# Side-chain changes in a minibinder against L-2,4-diaminobutyric acid acetyltransferase

The target was L-2,4-diaminobutyric acid acetyltransferase from Bacilli.

Target sequence: MTEDVKNYQFDVPEKTDGAAAYELIEEIPILDLNSSYSYLLWCEFFNETSVVVKDGEDTVGFISGFIKPASPDTLFIWQVAVAESERGQGLATRMIDHILERRVCRDVEYIEATVSPSNKPSQKLFKGFAKKKQVPCDTSVCFDEDDFPGEENDHEQENKFRIGPLK

Starting binder sequence: SYADMQRKFLELLQEMRADLANSEYPKMTEKQRAEYLAAYDRLIAKAKNGEITYVDALEVLIMMIRIEKHR

Folding the sequences together gives this model.
């Protein structure tokens, strides 16, 4: 009975976690797989606003995020990844909570994320998080526009979620 | 440490610049390539002076993602 209890380890990522984060996201078709260098950046230079989850030696969860420079009360969540085998364990919410408890987040009052309309699991995630925290969740439509010639318009309409104030 | 962070960032920037310079990006114009290389050169100079900020690091992350869309 109790042998099915998982002992997840939530940590601030290190540079060596970048490869594992890349591999995790590679296995999640709904998520965009970014350059491998980007995961090194997340884990080295944005590590205090990111989180890795391990089950033994396996990386089963990852969030990349940053505090918005122009709105330092706002944590922007870039990607949320949970291994398919570990869904239903509340990992995404627990990961967000782990980030919010950090010293660098003591003045954070809002969470923002952009989610494609087709990504229903992430939409339910952010709505569910706001409901659990008993705080507003505002959604709006935003468009990505090219700032440089030759940039593909590879983002369709995105839904911006803004959750808070958290307190 | 701060100095250690600047050195690690410099190493990463140099690797990314070399990758851009030596890899094929069929969807990238010569003008775009020159602009990205110039941006890396500016950031490398900042890193050598220990002047890389949080905003610079975020700029690099965004630029790297945009560059990969040109493959």
């Amino acid at each position: 009975m109790t042998e099915d209890v998982k002992n997840y380890q939530f940590d601030v990522p290190e540079k060596t976690d970048g490869a594992a984060a890349y591999e995790l996201i590679e296995e999640i078709p709904i998520l965009d797989l970014n350059s491998s260098y980007s995961y090194l950046l997340w884990c080295e230079f944005f590590n205090e606003t990111s989180v890795v989850v391990k089950d033994g030696e396996d990386t089963v969860g990852f969030i990349s995020g940053f505090i918005k420079p122009a709105s330092p009360d706002t944590l922007f969540i870039w990607q949320v990844a949970v291994a398919e085998s570990e869904r239903g364990q509340g990992l995404a919410t627990r990961m967000i909570d782990h980030i919010l408890e950090r010293r660098v987040c003591r003045d954070v009052e809002y969470i923002e994320a952009t989610v494609s309309p087709s990504n229903k699991p992430s939409q339910k995630l952010f709505k569910g998080f706001a409901k659990k925290k008993q705080v507003p969740c505002d959604t709006s439509v935003c468009f990505d526009e090219d700032d440089f010639p030759g940039e593909e318009n590879d983002h369709e309409q995105e839904n911006k979620f803004r959750i808070g104030p958290l307190k | 440490s701060y100095a250690d962070m600047q050195r690690k960032f410099l190493e990463l920037l140099q690797e990314m610049r070399a990758d851009l310079a030596n890899s094929e990006y069929p969807k990238m114009t010569e003008k775009q390539r020159a602009e990205y290389l110039a941006a890396y050169d500016r950031l490398i100079a900042k890193a050598k002076n220990g002047e890389i900020t949080y905003v610079d690091a975020l700029e690099v992350l965004i630029m790297m993602i945009r560059i990969e869309k040109h493959r």

All structures and shifts in binding were computed, not measured.

## 1. L61W

L61W was predicted to impair binding, so the starting design remained the parent, the best design so far. Leu61, in binder helix 3, nestled among the target's Ser38, Leu41, Trp42 and Phe46. With tryptophan, the binder could not be placed reliably, suggesting that the double ring did not fit this largely nonpolar pocket.

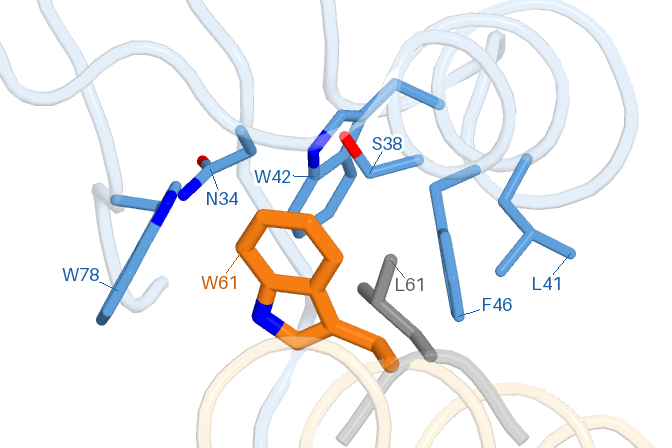
L61W, with the old side chain in gray, the new one in orange and target residues including Leu41, Trp42 and Phe46 in blue. Dashes in these pictures mark polar contacts in a single prediction; the description keeps to bonds found in a majority of the models.

## 2. Q32F+R66A

Predicted affinity decreased with Q32F+R66A. The binder's Gln32 (helix 2) had only grazed target Phe148 and Glu151, and its Arg66 (helix 3) had brushed target Asp147. The mutant's position on the target was uncertain, which such marginal contacts did not explain.

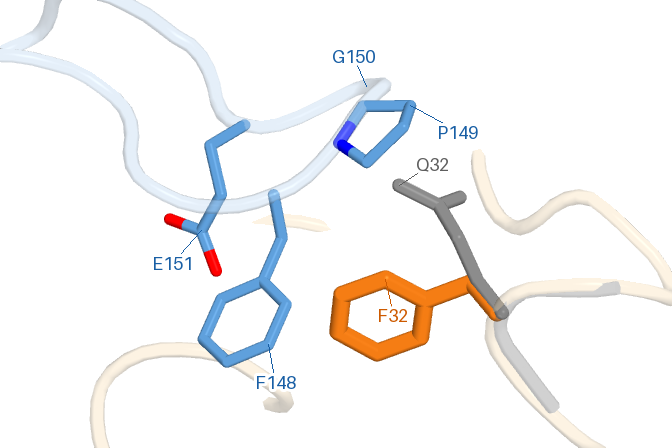
Q32F, overlaid on the parent's pose, near target Phe148 and Glu151.

## 3. K69Y

K69Y left predicted binding essentially unchanged and was not kept. This helix 3 position traded a faint contact with target His155 for faint ones with Pro149 and Glu151, so neither side chain seemed to contribute much.

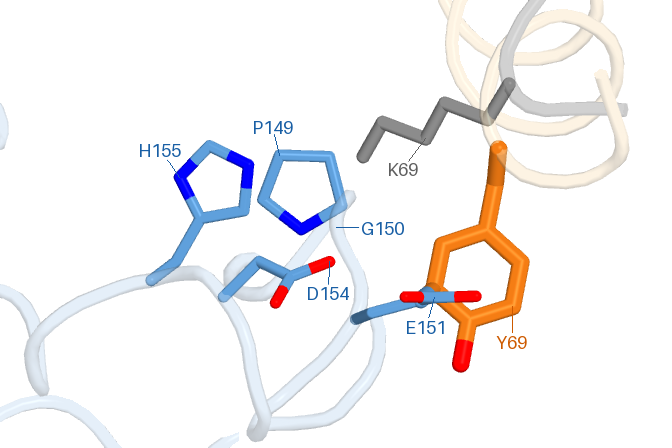
K69Y beside target Pro149, Glu151 and His155.

## 4. L61Y

L61Y was computed to be strongly unfavorable. Leucine's packing against target Ser38, Leu41, Trp42 and Phe46 gave way to an uncertain complex. A rigid ring probably fitted poorly again, and burying a hydroxyl may have added to the cost.

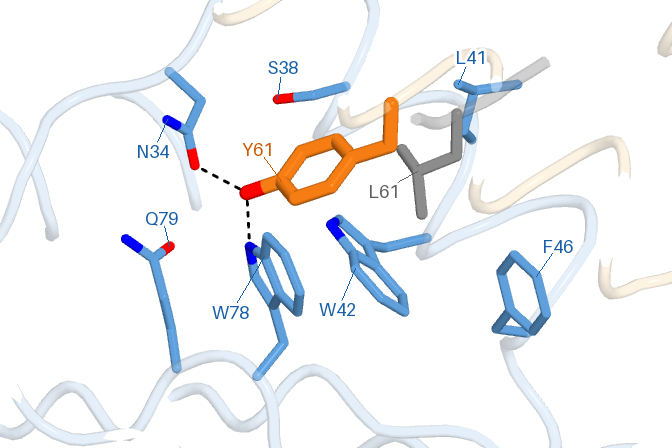
L61Y among target Ser38, Leu41, Trp42 and Phe46.

## 5. L58Y

With L58Y, predicted binding was reduced. Leu58, in binder helix 3, had rested against the target's Phe46, Phe66 and Pro69, whereas the mutant had no dependable placement. Tyrosine may have been too long or too polar for that patch.

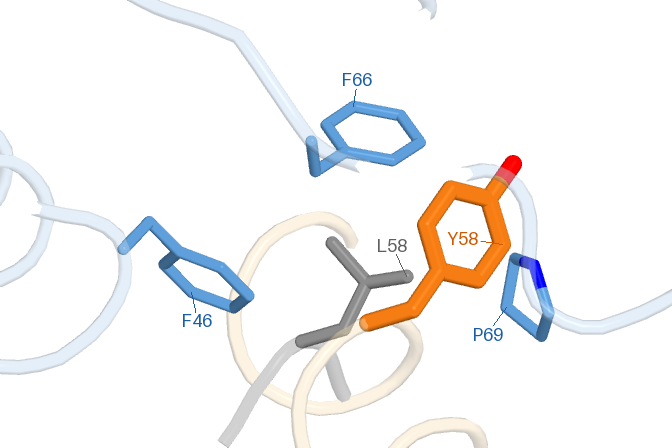
L58Y with target Phe46, Phe66 and Pro69.

## 6. H70F

H70F was computed to be neutral and was set aside. Near the end of binder helix 3, histidine had just reached target Glu151, and phenylalanine made no lasting contact. There was apparently little to lose.

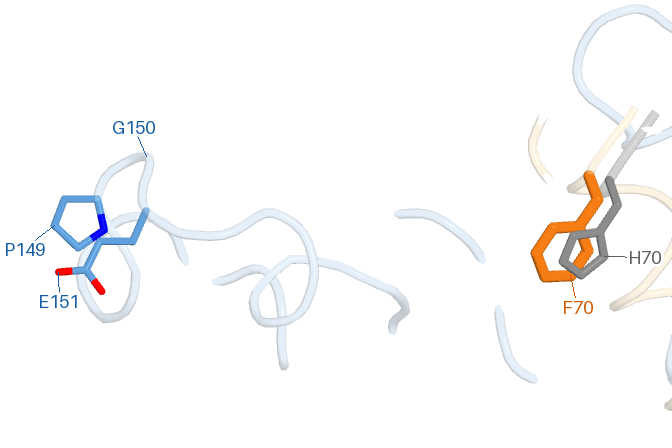
H70F near target Pro149, Gly150 and Glu151.

## 7. F9L

Predicted affinity held about level with F9L, and the parent kept Phe9. Both side chains packed from helix 1 against target Phe45, suggesting that an aromatic ring was not essential. Binder Glu68 lost its contact with target Ser35 at no evident cost.

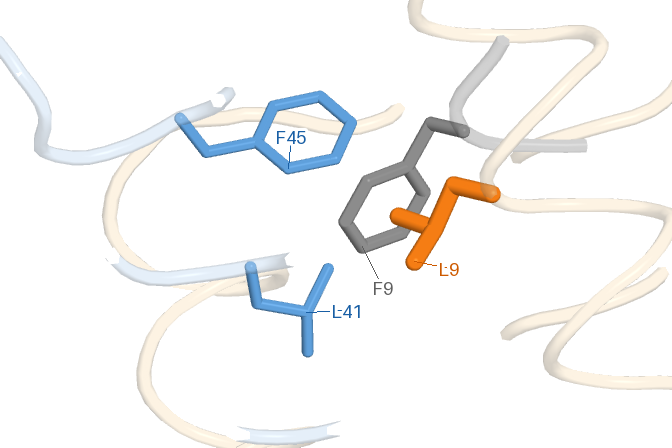
F9L beside target Leu41 and Phe45.

## 8. R7K

R7K made no appreciable difference to predicted binding and was not retained. Neither side chain at this helix 1 position engaged the target consistently, and the charge was conserved.

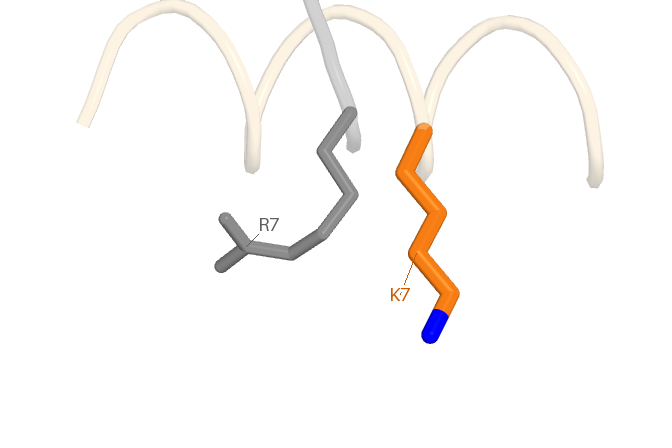
R7K, with no target residue near enough to be drawn.

## 9. K8R

K8R was predicted to improve binding greatly, and this mutant became the parent. Lys8, in binder helix 1, had formed a salt bridge with target Glu44. Arginine kept the bridge and added packing against target Phe45 and Lys15, despite the latter's positive charge. Its broad, flat guanidinium group probably let it pair with the acid while covering more surface. Meanwhile, binder Leu12 shifted from target Tyr37 and Leu41 to Phe45.

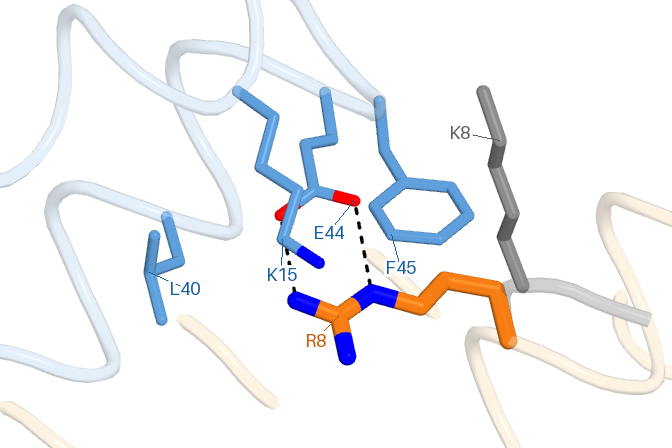
K8R with target Lys15, Glu44 and Phe45.

## 10. I62F

Predicted affinity increased with I62F, which was carried forward alongside K8R. Isoleucine at this helix 3 position had leaned on target Pro149, while phenylalanine met Phe66 and Trp78 instead. These aromatic neighbors likely offered a better nonpolar surface for packing.

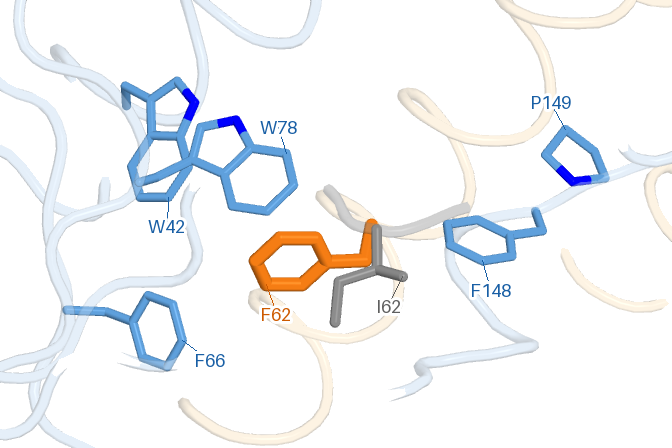
I62F among target Phe66, Trp78 and Pro149.

## 11. M64F

M64F sharply reduced predicted binding. Met64, in binder helix 3, had lain against target Ser35 and Tyr37. The ring contacted Tyr37, Ser38 and Leu41, and binder Leu12 moved from target Phe45 to Leu41. New contacts need not mean a better fit: the stiffer side chain may have disturbed the packing around it.

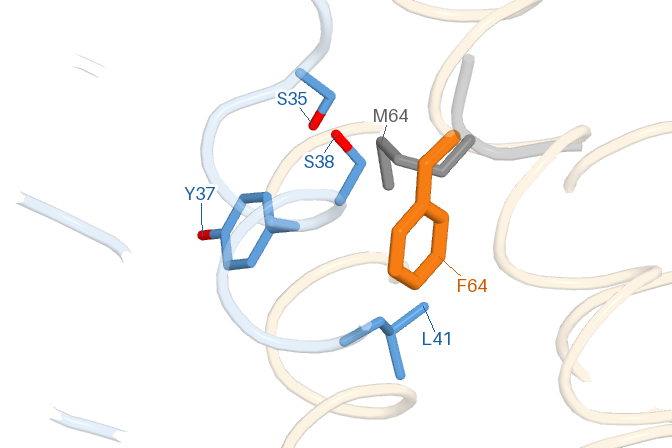
M64F against target Ser35, Tyr37, Ser38 and Leu41.

## 12. L12Y+F62L

The pair L12Y+F62L was computed to be highly unfavorable. In binder helix 1, Tyr12 kept leucine's contact with target Phe45, added Leu40 and Leu41, and hydrogen-bonded to Glu44, but binder Arg8 lost its packing against Phe45. Binder Leu62 held target Trp78 but no longer reached Phe66. Crowding near Arg8, the missing ring at position 62, or both could have been responsible.

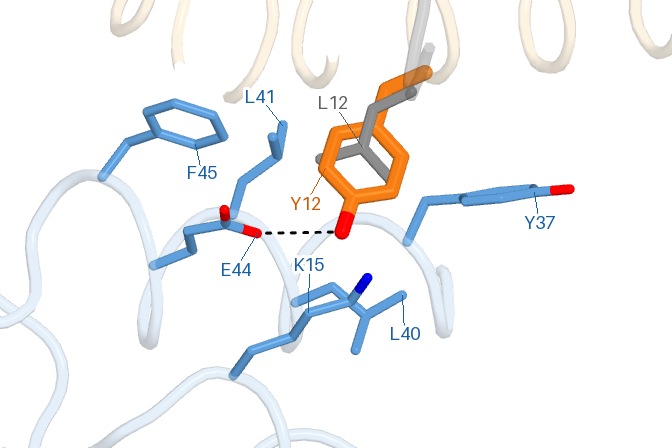
L12Y with target Leu40, Leu41, Glu44 and Phe45.

## 13. R8E

Predicted affinity decreased steeply with R8E. The salt bridge to target Glu44 was replaced by two negative charges close together, and packing against target Lys15 and Phe45 disappeared. New contacts from binder helix 3, including a hydrogen bond from Arg66 to the backbone of target Pro149, did not compensate. Together with K8R, this suggested that both charge and shape mattered here.

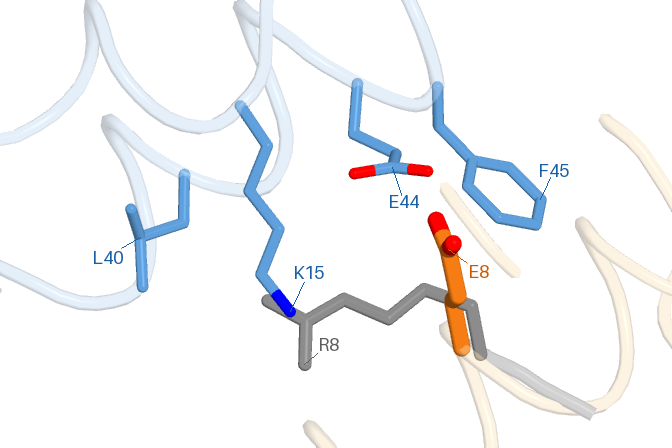
R8E near target Lys15, Glu44 and Phe45.

## 14. L61F+F62E

L61F+F62E was predicted to impair binding severely. Binder Phe61 stayed in leucine's pocket but exchanged target Phe46 for Trp78. Binder Glu62 gave up target Phe66 and Trp78 and only skimmed Asp147, as might be expected of a charge avoiding a nonpolar patch. Among other shifts, binder Arg8 and Leu12 both left target Phe45. The cost could not be divided between the two changes.

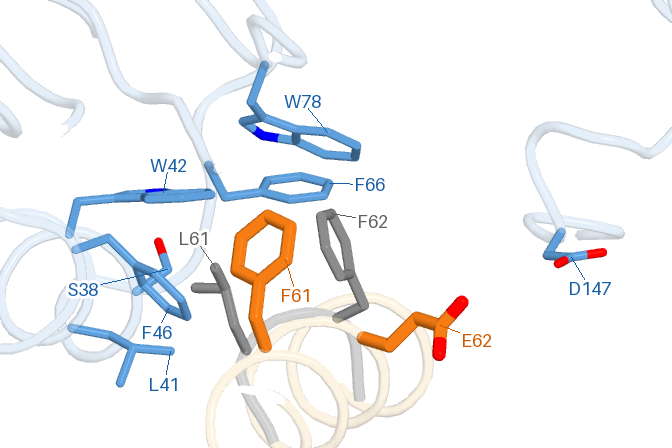
L61F+F62E with target Trp42, Phe46, Phe66, Trp78 and Asp147.

## 15. D19M+M64A

D19M+M64A was computed to be favorable, and both changes entered the parent. Met19, in binder helix 1, packed against target Tyr37 as aspartate had, while binder Ala64 withdrew from that ring and scarcely reached target Ser35. The binder's Leu12 regained Tyr37, its Glu15 hydrogen-bonded to the same residue, and its Tyr36 hydrogen-bonded to target Glu151. Methionine may have suited the ring better, and alanine may have made room for helix 1, but neither was tested alone.

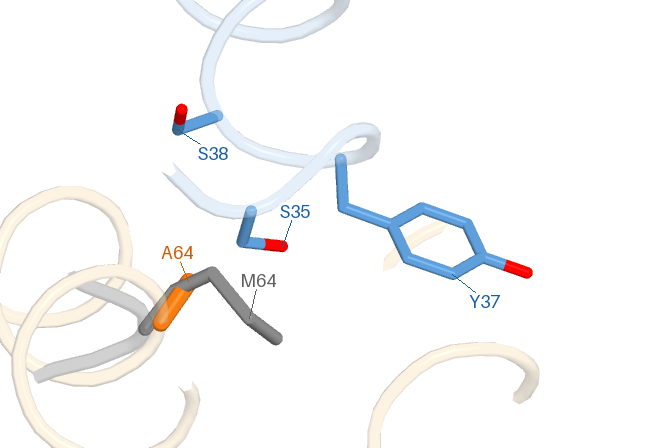
M64A beside target Ser35, Tyr37 and Ser38.

## 16. M5F+A57Y

Predicted binding was much reduced by M5F+A57Y. Binder Phe5 (helix 1) kept methionine's contact with target Phe45, and binder Tyr57 (helix 3) extended from alanine's partner, Phe46, to Phe45 as well. Binder Leu12 and Val60 gained target Leu41, but Arg8 lost Phe45, and the hydrogen bonds from binder Glu15 and Tyr36 vanished. The added bulk may have overcrowded this region.

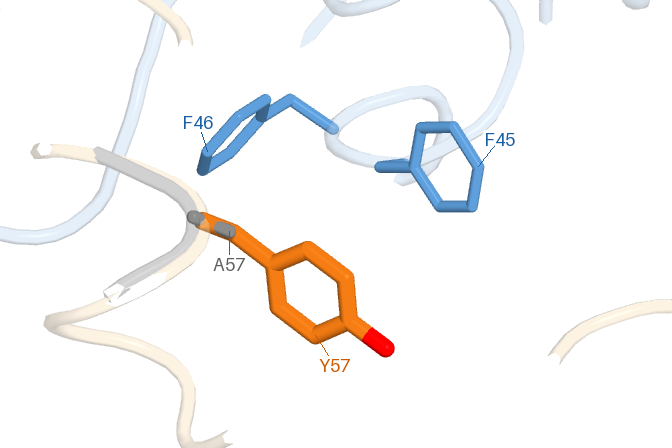
A57Y against target Phe45 and Phe46.

## 17. L58G+L61H

L58G+L61H brought a large decrease in predicted affinity, and no reliable complex emerged. The two binder leucines had covered a surface including target Leu41, Trp42, Phe46, Phe66 and Pro69. Glycine removed a side chain and may have loosened helix 3, while histidine brought a polar ring to a mostly nonpolar site. Either could have contributed.

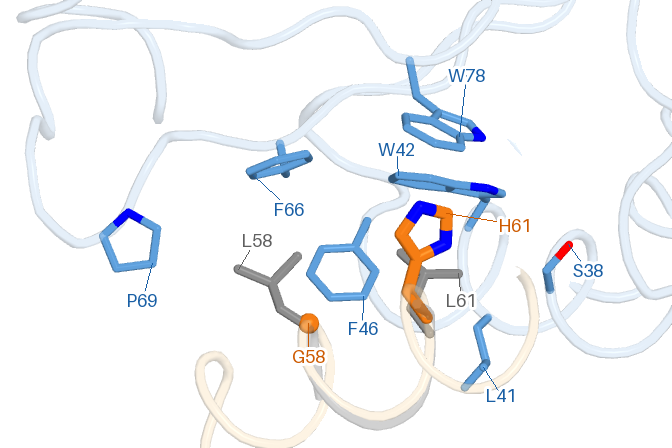
L58G+L61H, overlaid on the parent's pose, with target Leu41, Trp42, Phe46, Phe66 and Pro69.

## The resulting design

The best design overall carried K8R+D19M+I62F+M64A. Its predicted binding was greatly improved over the start, and its interface was modelled with confidence.

Final binder sequence: SYADMQRRFLELLQEMRAMLANSEYPKMTEKQRAEYLAAYDRLIAKAKNGEITYVDALEVLFMAIRIEKHR

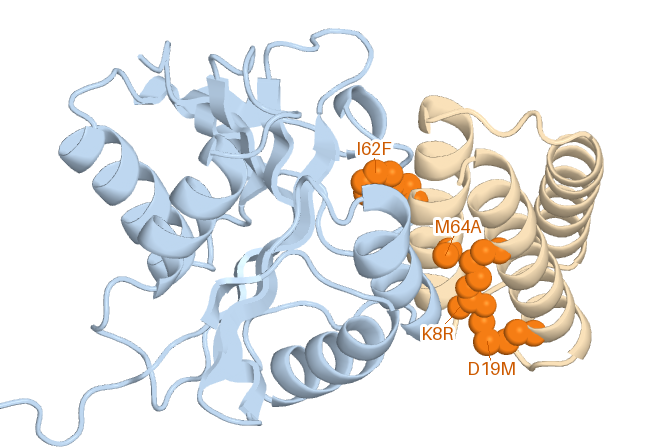
The whole final complex, with the target in pale blue, the binder in pale orange and the side chains of K8R+D19M+I62F+M64A as orange spheres.

## What this target wants from a binder

The predictions favored a nonpolar core on binder helix 3: leucines at positions 58 and 61 around target Phe46, and phenylalanine at 62 against target Phe66 and Trp78. Binder Tyr54 and Ile65 flanked this core but were never varied.

On binder helix 1, they favored arginine at 8, bridging to target Glu44 and packing against Phe45, while either phenylalanine or leucine served at 9. Around target Tyr37, methionine at binder position 19 and alanine at 64 were favored as a pair. The changes tried at peripheral positions 7, 69 and 70 mattered little.

The predictions argued against a negative charge at binder position 8, tyrosine at 58, tryptophan or tyrosine at 61, and phenylalanine at 64. Rings at 5, 12, 32 and 57, and removal of the ring at 62, appeared only in unfavorable double mutants, so their individual costs remained uncertain. An added ring was predicted to help only at 62, where it reached aromatic target residues that the smaller side chain had missed.